# A nanobody against yeast oligoribonuclease

Our starting design is a 126-residue nanobody that sits against oligoribonuclease from Saccharomycetales, mainly through its CDR3 loop.

Target sequence: MEPPLVWIDCEMTGLDQKNDVIIEICCLITNGSLKVLDKTGYESVVHCSKSKLDAMSPWCVKHHGASGLTKRCLESPKTMKQVETELLEYLKRHVRPKKGIVAGNCIHQDKIFLAKDMPRVHAYLHFRIIDVSSIKEVMKRHNPKMVKRMPYKQNKHTARSDIEESIGELKWYYKNYLRR

Starting nanobody: QVQLVESGGGLVQAGGSLRLSCAASGRTVRDYSIGWFRQAQGKEREFVATIVSGGGDTYYTNSVKGRFTISRDDATNTVYLQMNSLKPEDTAIYYCAAVDKVKPSWLEYPFVYEYWGQGTQVTVSS

The predicted pose of the binder on its target:
Amino acid sequence: MEPPLVWIDCEMTGLDQKNDVIIEICCLITNGSLKVLDKTGYESVVHCSKSKLDAMSPWCVKHHGASGLTKRCLESPKTMKQVETELLEYLKRHVRPKKGIVAGNCIHQDKIFLAKDMPRVHAYLHFRIIDVSSIKEVMKRHNPKMVKRMPYKQNKHTARSDIEESIGELKWYYKNYLRR
Amino acid sequence: QVQLVESGGGLVQAGGSLRLSCAASGRTVRDYSIGWFRQAQGKEREFVATIVSGGGDTYYTNSVKGRFTISRDDATNTVYLQMNSLKPEDTAIYYCAAVDKVKPSWLEYPFVYEYWGQGTQVTVSS
Repeated sequence: MEPPLVWIDCEMTGLDQKNDVIIEICCLITNGSLKVLDKTGYESVVHCSKSKLDAMSPWCVKHHGASGLTKRCLESPKTMKQVETELLEYLKRHVRPKKGIVAGNCIHQDKIFLAKDMPRVHAYLHFRIIDVSSIKEVMKRHNPKMVKRMPYKQNKHTARSDIEESIGELKWYYKNYLRR
Repeated sequence: QVQLVESGGGLVQAGGSLRLSCAASGRTVRDYSIGWFRQAQGKEREFVATIVSGGGDTYYTNSVKGRFTISRDDATNTVYLQMNSLKPEDTAIYYCAAVDKVKPSWLEYPFVYEYWGQGTQVTVSS
């Protein structure tokens, strides 16, 4: 049996690897046929100080404020270490050490932040990734007519919905582009 | 894929207005998030404004908020940047750019965008 896929989506204070941090994380786990193995998954918001949230770019301040994430970060009782521990325990219940393949869209960005902010989670996962956006880039070059057939994605503004859309996108590739 | 062509640049006096156009072809502009970026001589390309795919939420950098308006016309497959109360500091080459749906929090970063126009010069004289 192929190892399970560990779908991760993170929100950050920004994309500066050195100075920005994870503030929201969601995880769902599927088998190789993309069946969600536990519909609850794991999701949490990491406490972030008002001073750090106010220091985000004006764009991030506006966006995370409007989505309600800023308020949830201020109110969260959980440190980065506590969220890392909870996610690690979730992973241990569902995947063997070093066997879960990290999956998502542009997942290399999320993995950079996992390595910095949640190193025990990063170390628990397999070093390979499945980046759904890479398949799209291949399809754009190999079968550009197929791109026009892709379904429209909903814009629900949550980490969980982004993961569900990424899983749905890979299912679409299985059926339409990578078939048989 | 999508091709983007900017137009509407030119020379204008401080306090004046210009409307930039970003005409898209190949794909429906609504399927993309469209951003305007600008690059002054000797500086890095900086974010100006974006309109998000589908629902069309709009976001602006602080220095242009209240003066610039981004809009999308699906009938003509064109995105506009209405620039009012122009200042000499707004002088730059203005680029439109497009990306498939990504997280809106990423749309301020030029490296996220896949397709770029050739740019149109805006010069604001004092």

Numbering runs sequentially along each chain, with no antibody scheme. In CDR3, K103 reaches the target's acidic D9 and E11, D100 pairs with its K136 and K140, and W106 lies against its L15. Several binder side chains, including F47, Y59 and L107, gather around target W59.

Every structure and effect we discuss is computed, from an assessment of the modelled interface, and nothing is measured. Each variant puts substitutions into the incumbent, the best design so far, and is compared with it.

1. D100N with Y109F is predicted to be neutral, so the starting design stays. N100 trades salt bridges to target K136 and K140 for a backbone hydrogen bond to target Y152. F109 still packs on target L15 but loses its hydrogen bond there. New contacts from binder R27 may offset the losses.

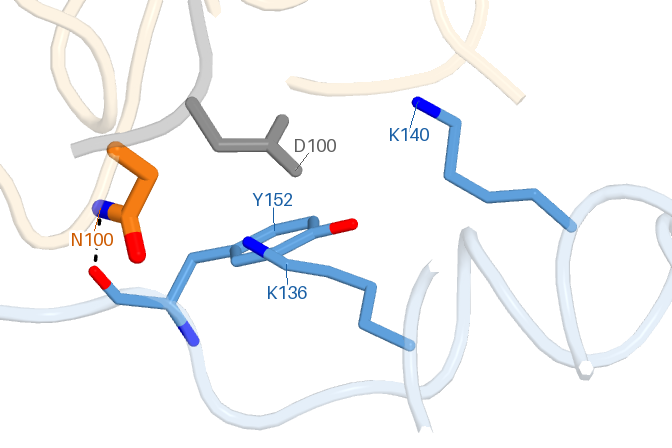
D100N near target K136, K140 and Y152, with the old side chain gray, the new one orange and target residues blue. In every panel, a dashed line is a polar contact in that particular model; some don't hold up in repeat predictions, and the text doesn't count them.

2. K103R, S105Y and F111R together are predicted to boost binding, giving a new incumbent. Y105 keeps serine's hydrogen bond to target E11, adds one to the M12 backbone, and packs against C60, H63 and H64. R103 pairs with target D9 and D110, while R111 adds hydrogen bonds to target L15 and Q109. Filling space with tyrosine plausibly helps, though we cannot divide the credit.

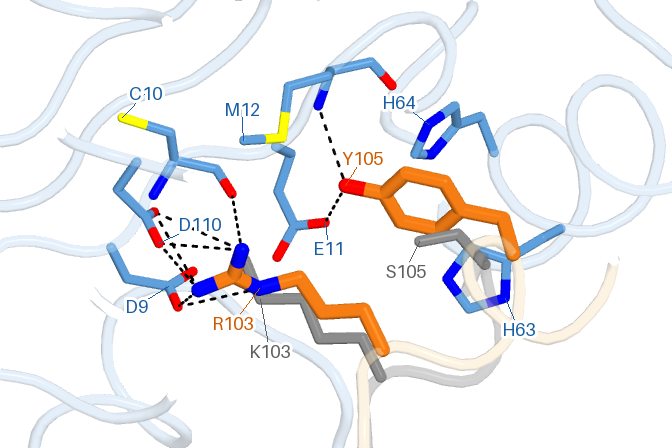
S105Y and K103R among target D9, E11, M12, H63, H64 and D110.

3. W106Y with R111S is predicted to be severely damaging, and the model finds no reliable placement. In the incumbent, W106 covers target M12, L15, C106 and Q109, and R111 also touches L15. Shrinking both may leave that patch poorly covered.

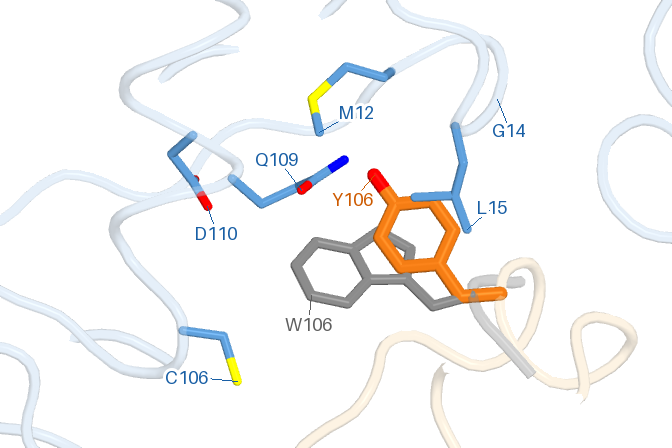
W106Y beside target M12, L15, C106 and Q109.

4. The variant carrying P104M, W106M and E114N is expected to be a weaker binder. M104 preserves proline's packing, but M106 retains only target L15 from tryptophan's broad footprint. N114 gives up a salt bridge to target K140, along with a possible repulsion from E137. Binder Y105 also loses its hydrogen bonds, so the cost may be spread around the loop.

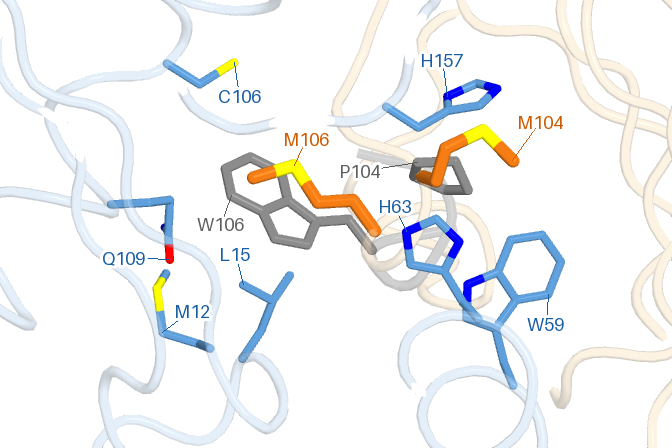
W106M and P104M with target M12, L15, W59, H63 and H157.

5. S53V, P104F and L107I are predicted to diminish binding. V53, like serine, only grazes target N155. F104 packs against target W59, H63 and H64, but I107 loses leucine's contact with W59, and binder Y105 no longer bonds to target E11. Replacing the rigid proline may disturb its neighbours.

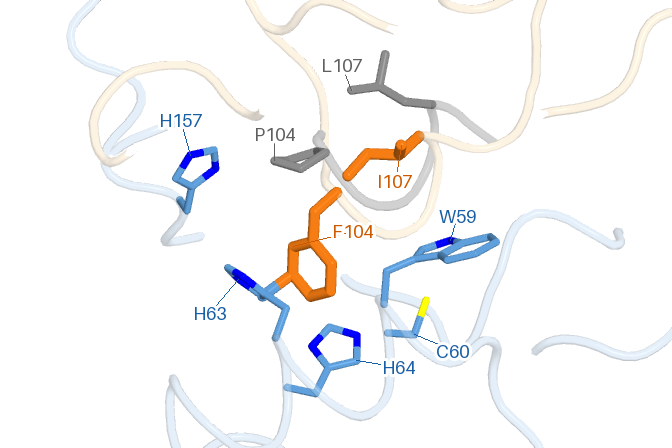
P104F and L107I near target W59, H63 and H64.

6. D100T with R103P is predicted to be strongly deleterious, leaving no trustworthy pose. Both substitutions remove charges, which previously paired with target K136 and K140 and with target D9 and D110, respectively. Proline may also strain the loop backbone.

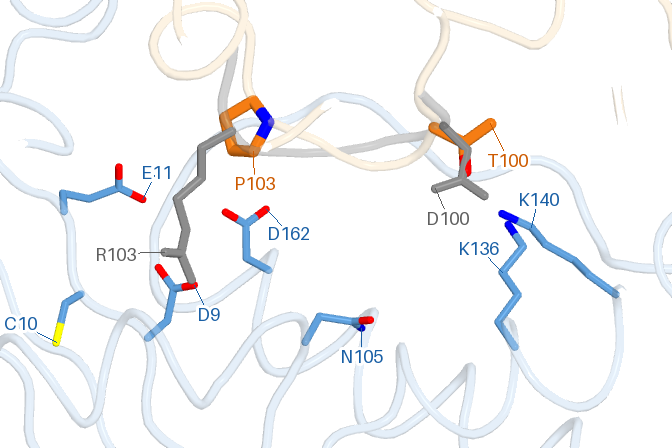
R103P and D100T, laid onto the earlier design's pose, near target D9, E11, K136 and K140.

7. With Y59R, Y105F and Y109F, we expect a much weaker binder, and its placement is uncertain. Arginine replaces a ring that lay against target W59 and K62, potentially putting like charges together. The phenylalanines lack the hydroxyls available for bonding to target E11, M12 and L15. Since Y109F was tolerated in variant 1, suspicion falls more on the other two.

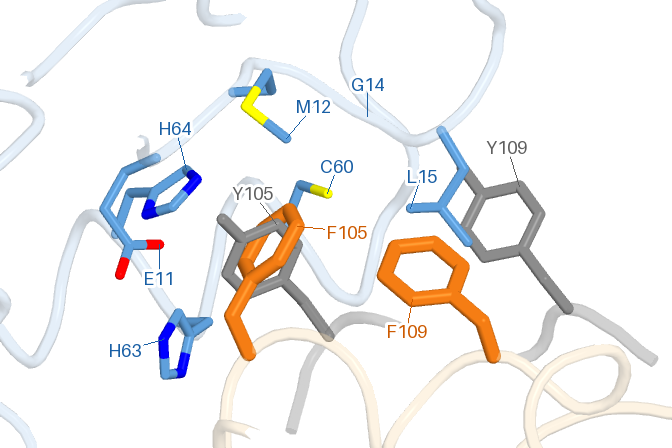
Y105F and Y109F near target E11, M12, L15 and H63.

8. R103H, P104H and W106F are predicted to diminish binding sharply. H103 touches target N105 but forms neither of arginine's salt bridges, and H104 loses proline's packing on target H63 and H157. F106 shifts toward target W59 and C60, leaving C106 and Q109. A short, mostly uncharged histidine probably suits the acidic pocket poorly.

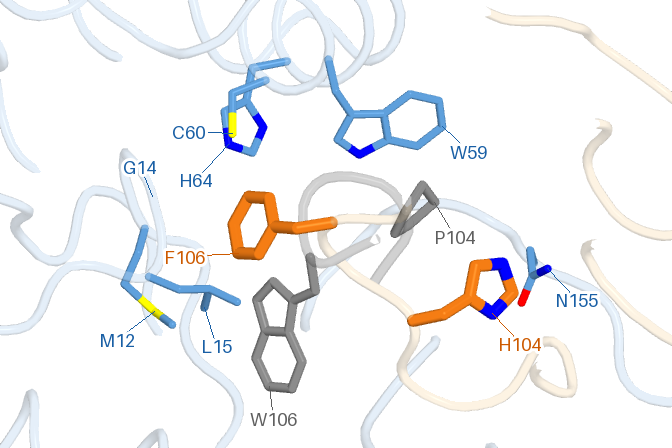
W106F and P104H with target M12, L15, W59, C60 and H64.

9. S53W with R103K is predicted to be advantageous, and both substitutions are carried forward. Where serine hardly reached target N155, W53 lies along the target loop from Y152 to N155. K103 pairs with target D9, E11 and D162, in place of arginine's D9 and D110. The added surface, the new charge pairing, or both could explain the gain.

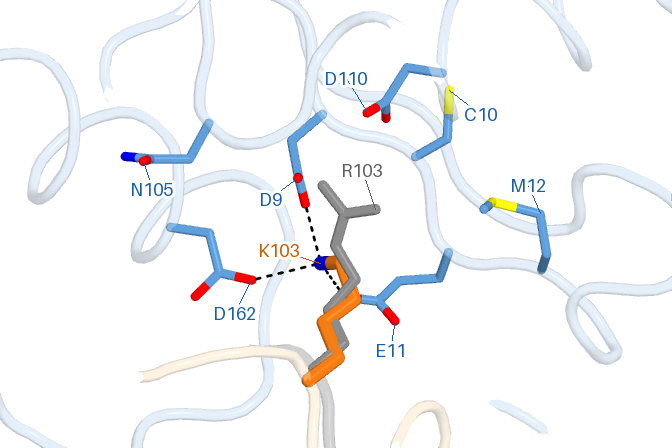
R103K among target D9, E11, D110 and D162.

10. R27P, K103R and R111N give what is expected to be a weaker binder. P27 shifts its packing from target V147 to K148. R103 still finds three target acids, with D110 replacing D162, while N111 loses the hydrogen bond to the target's L15 backbone. Asparagine may be too short, but the substitutions cannot be separated.

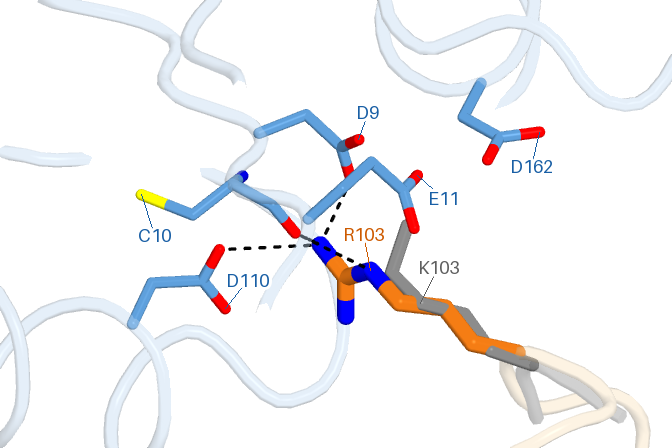
K103R with target D9, E11, D110 and D162.

11. Y105I with L107N is predicted to be highly damaging. I105 still packs on target C60, H63 and H64 but loses tyrosine's hydrogen bonds to E11 and M12. N107 stays against target W59, offering a polar group where leucine offered hydrocarbon. Binder K101 also loses its salt bridge to target E165. Packing alone at position 105 may not suffice.

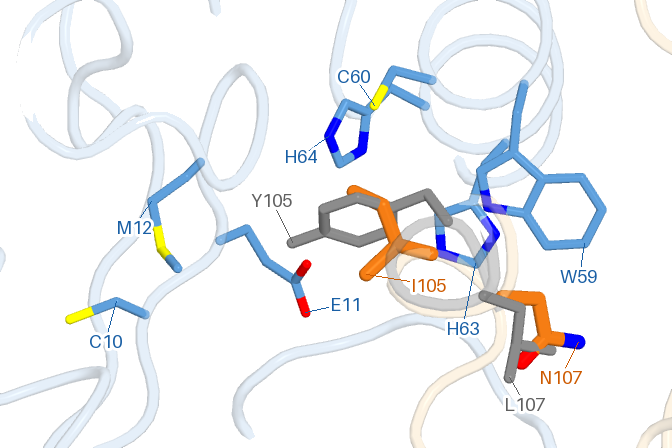
Y105I and L107N beside target E11, M12, W59, H63 and H64.

12. For D100E, Y105S and R111Q, the prediction is strongly deleterious. E100 keeps both salt bridges. S105, however, touches only target W59, abandoning tyrosine's pocket, and Q111 loses the bond to target L15. Reversing part of variant 2 probably accounts for much of the drop.

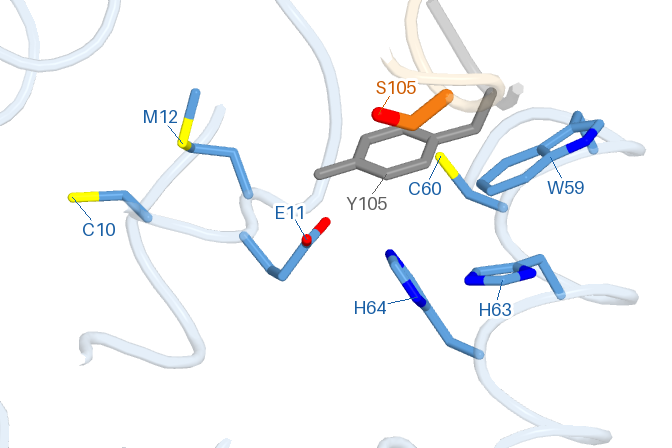
Y105S with target E11, M12, W59, H63 and H64.

13. R30G with V99A is predicted to be beneficial, and this becomes the incumbent. Neither position holds a steady target contact before or after. Binder R111 regains a hydrogen bond to target Q109, while binder K101 loses contacts with target K153 and Q154. The contacts do not clearly explain the gain, though smaller side chains might let the loops settle differently.

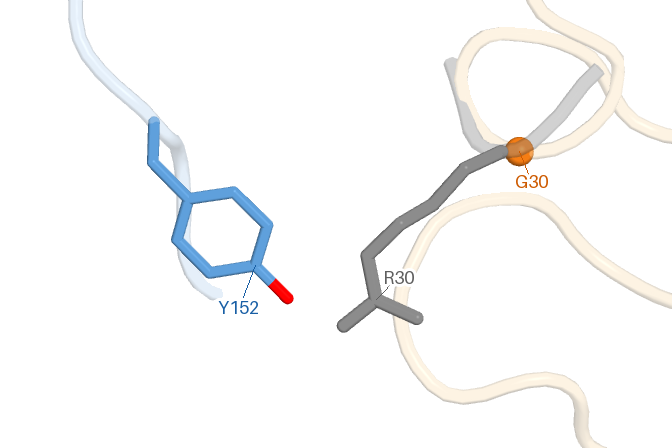
R30G with target Y152.

14. R27Y with R111F is predicted to be tolerated, with no gain, so the incumbent stands. Y27 loses arginine's contact with target K140, and with it a like-charge pairing. F111 swaps hydrogen bonds to target L15 and Q109 for packing on L15. Position 111 seems to accept either way of engaging this patch.

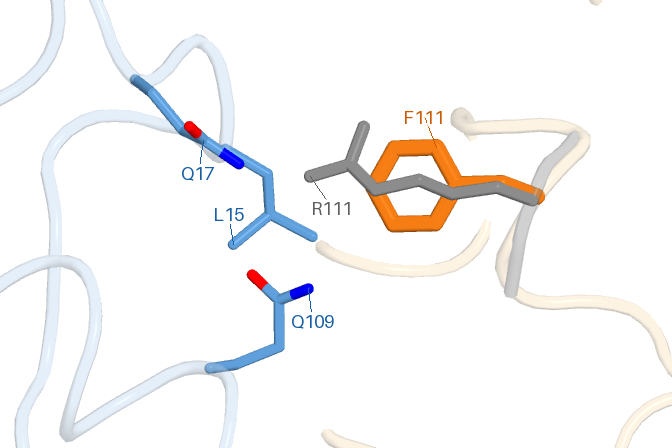
R111F near target L15, Q17 and Q109.

15. D100T with E108Y is expected to make a far weaker binder. T100 forfeits the salt bridges to target K136 and K140, without the Y152 contact that asparagine found. Y108 packs on target S57 and P58 but loses glutamate's hydrogen bond to S57 and its contact with W59. The new packing seems a poor exchange for these polar interactions.

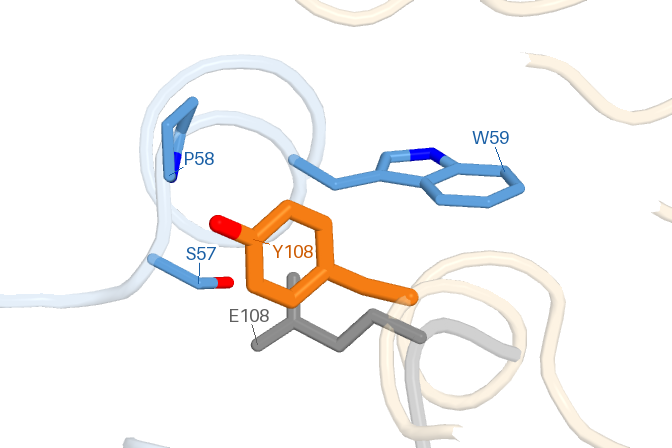
E108Y beside target S57, P58 and W59.

16. D100S with Y105W is predicted to diminish binding greatly. S100 again loses both salt bridges. W105 keeps a hydrogen bond to target E11 and packs more widely, but lacks the bond to the M12 backbone. Binder W106 moves off target C106 and Q109, suggesting that the larger ring crowds its neighbour.

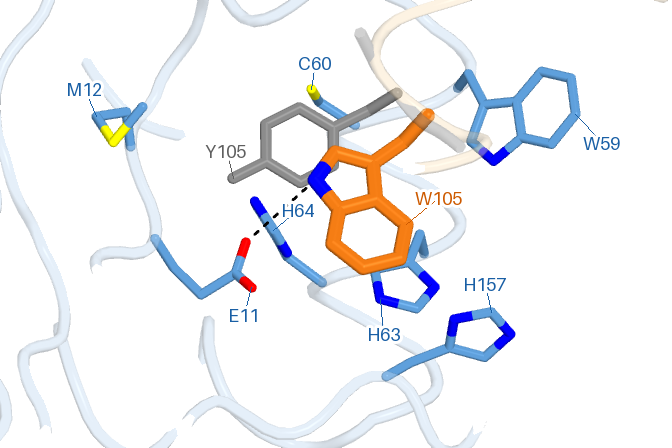
Y105W among target E11, M12, W59, H63, H64 and H157.

17. V52S, K103R and Y105H are predicted to be very damaging. S52 loses only a marginal contact with target W59. R103 exchanges target E11 and D162 for D110, and H105 bonds to target E11 but no longer reaches M12 or C60. Arginine appeared in an improved design before, so the shorter ring is a plausible culprit, though it is not isolated.

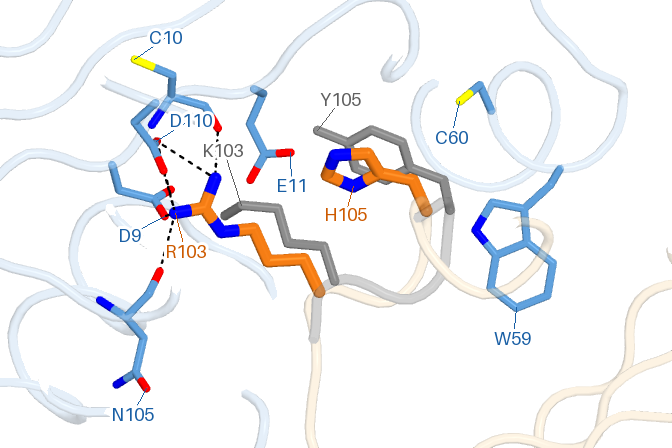
Y105H and K103R with target D9, E11, W59, C60 and D110.

The best design is variant 13, which differs from the start by R30G, S53W, V99A, S105Y and F111R. It is expected to be a much stronger binder than the starting design, and its modelled interface is confident.

Final nanobody: QVQLVESGGGLVQAGGSLRLSCAASGRTVGDYSIGWFRQAQGKEREFVATIVWGGGDTYYTNSVKGRFTISRDDATNTVYLQMNSLKPEDTAIYYCAAADKVKPYWLEYPRVYEYWGQGTQVTVSS

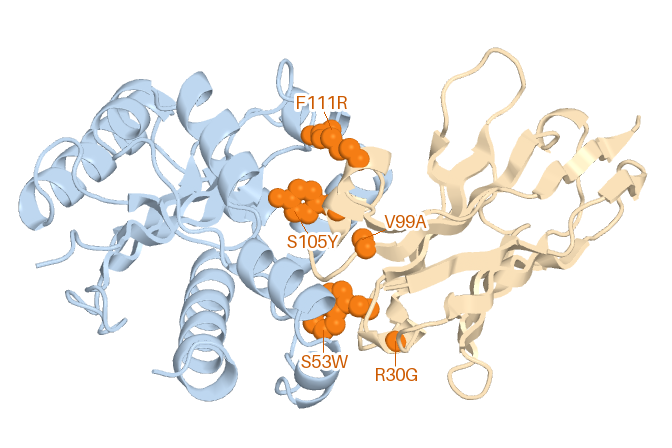
The final complex, with the target pale blue, the binder pale orange and side chains that differ from the start as orange spheres.

So what does this target want? Remembering that every variant combines substitutions, the predictions favor a CDR3 with a long positive side chain at 103, here lysine, facing target D9, E11 and D162. They favor tyrosine at 105, which packs against the target's histidines while bonding to E11 and M12, and tryptophan at 106 across target L15, C106 and Q109.

Around that core, they favor keeping binder P104, L107 and E108 against target W59, and aspartate at 100 facing target K136 and K140, although asparagine is tolerated in the starting design. Arginine or phenylalanine suits position 111. Tryptophan at 53 and small residues at 30 and 99 accompany predicted gains. The changes to avoid are removing the charge at 103, replacing the ring at 105 or 106, and putting serine or threonine at 100 or a smaller polar side chain at 111.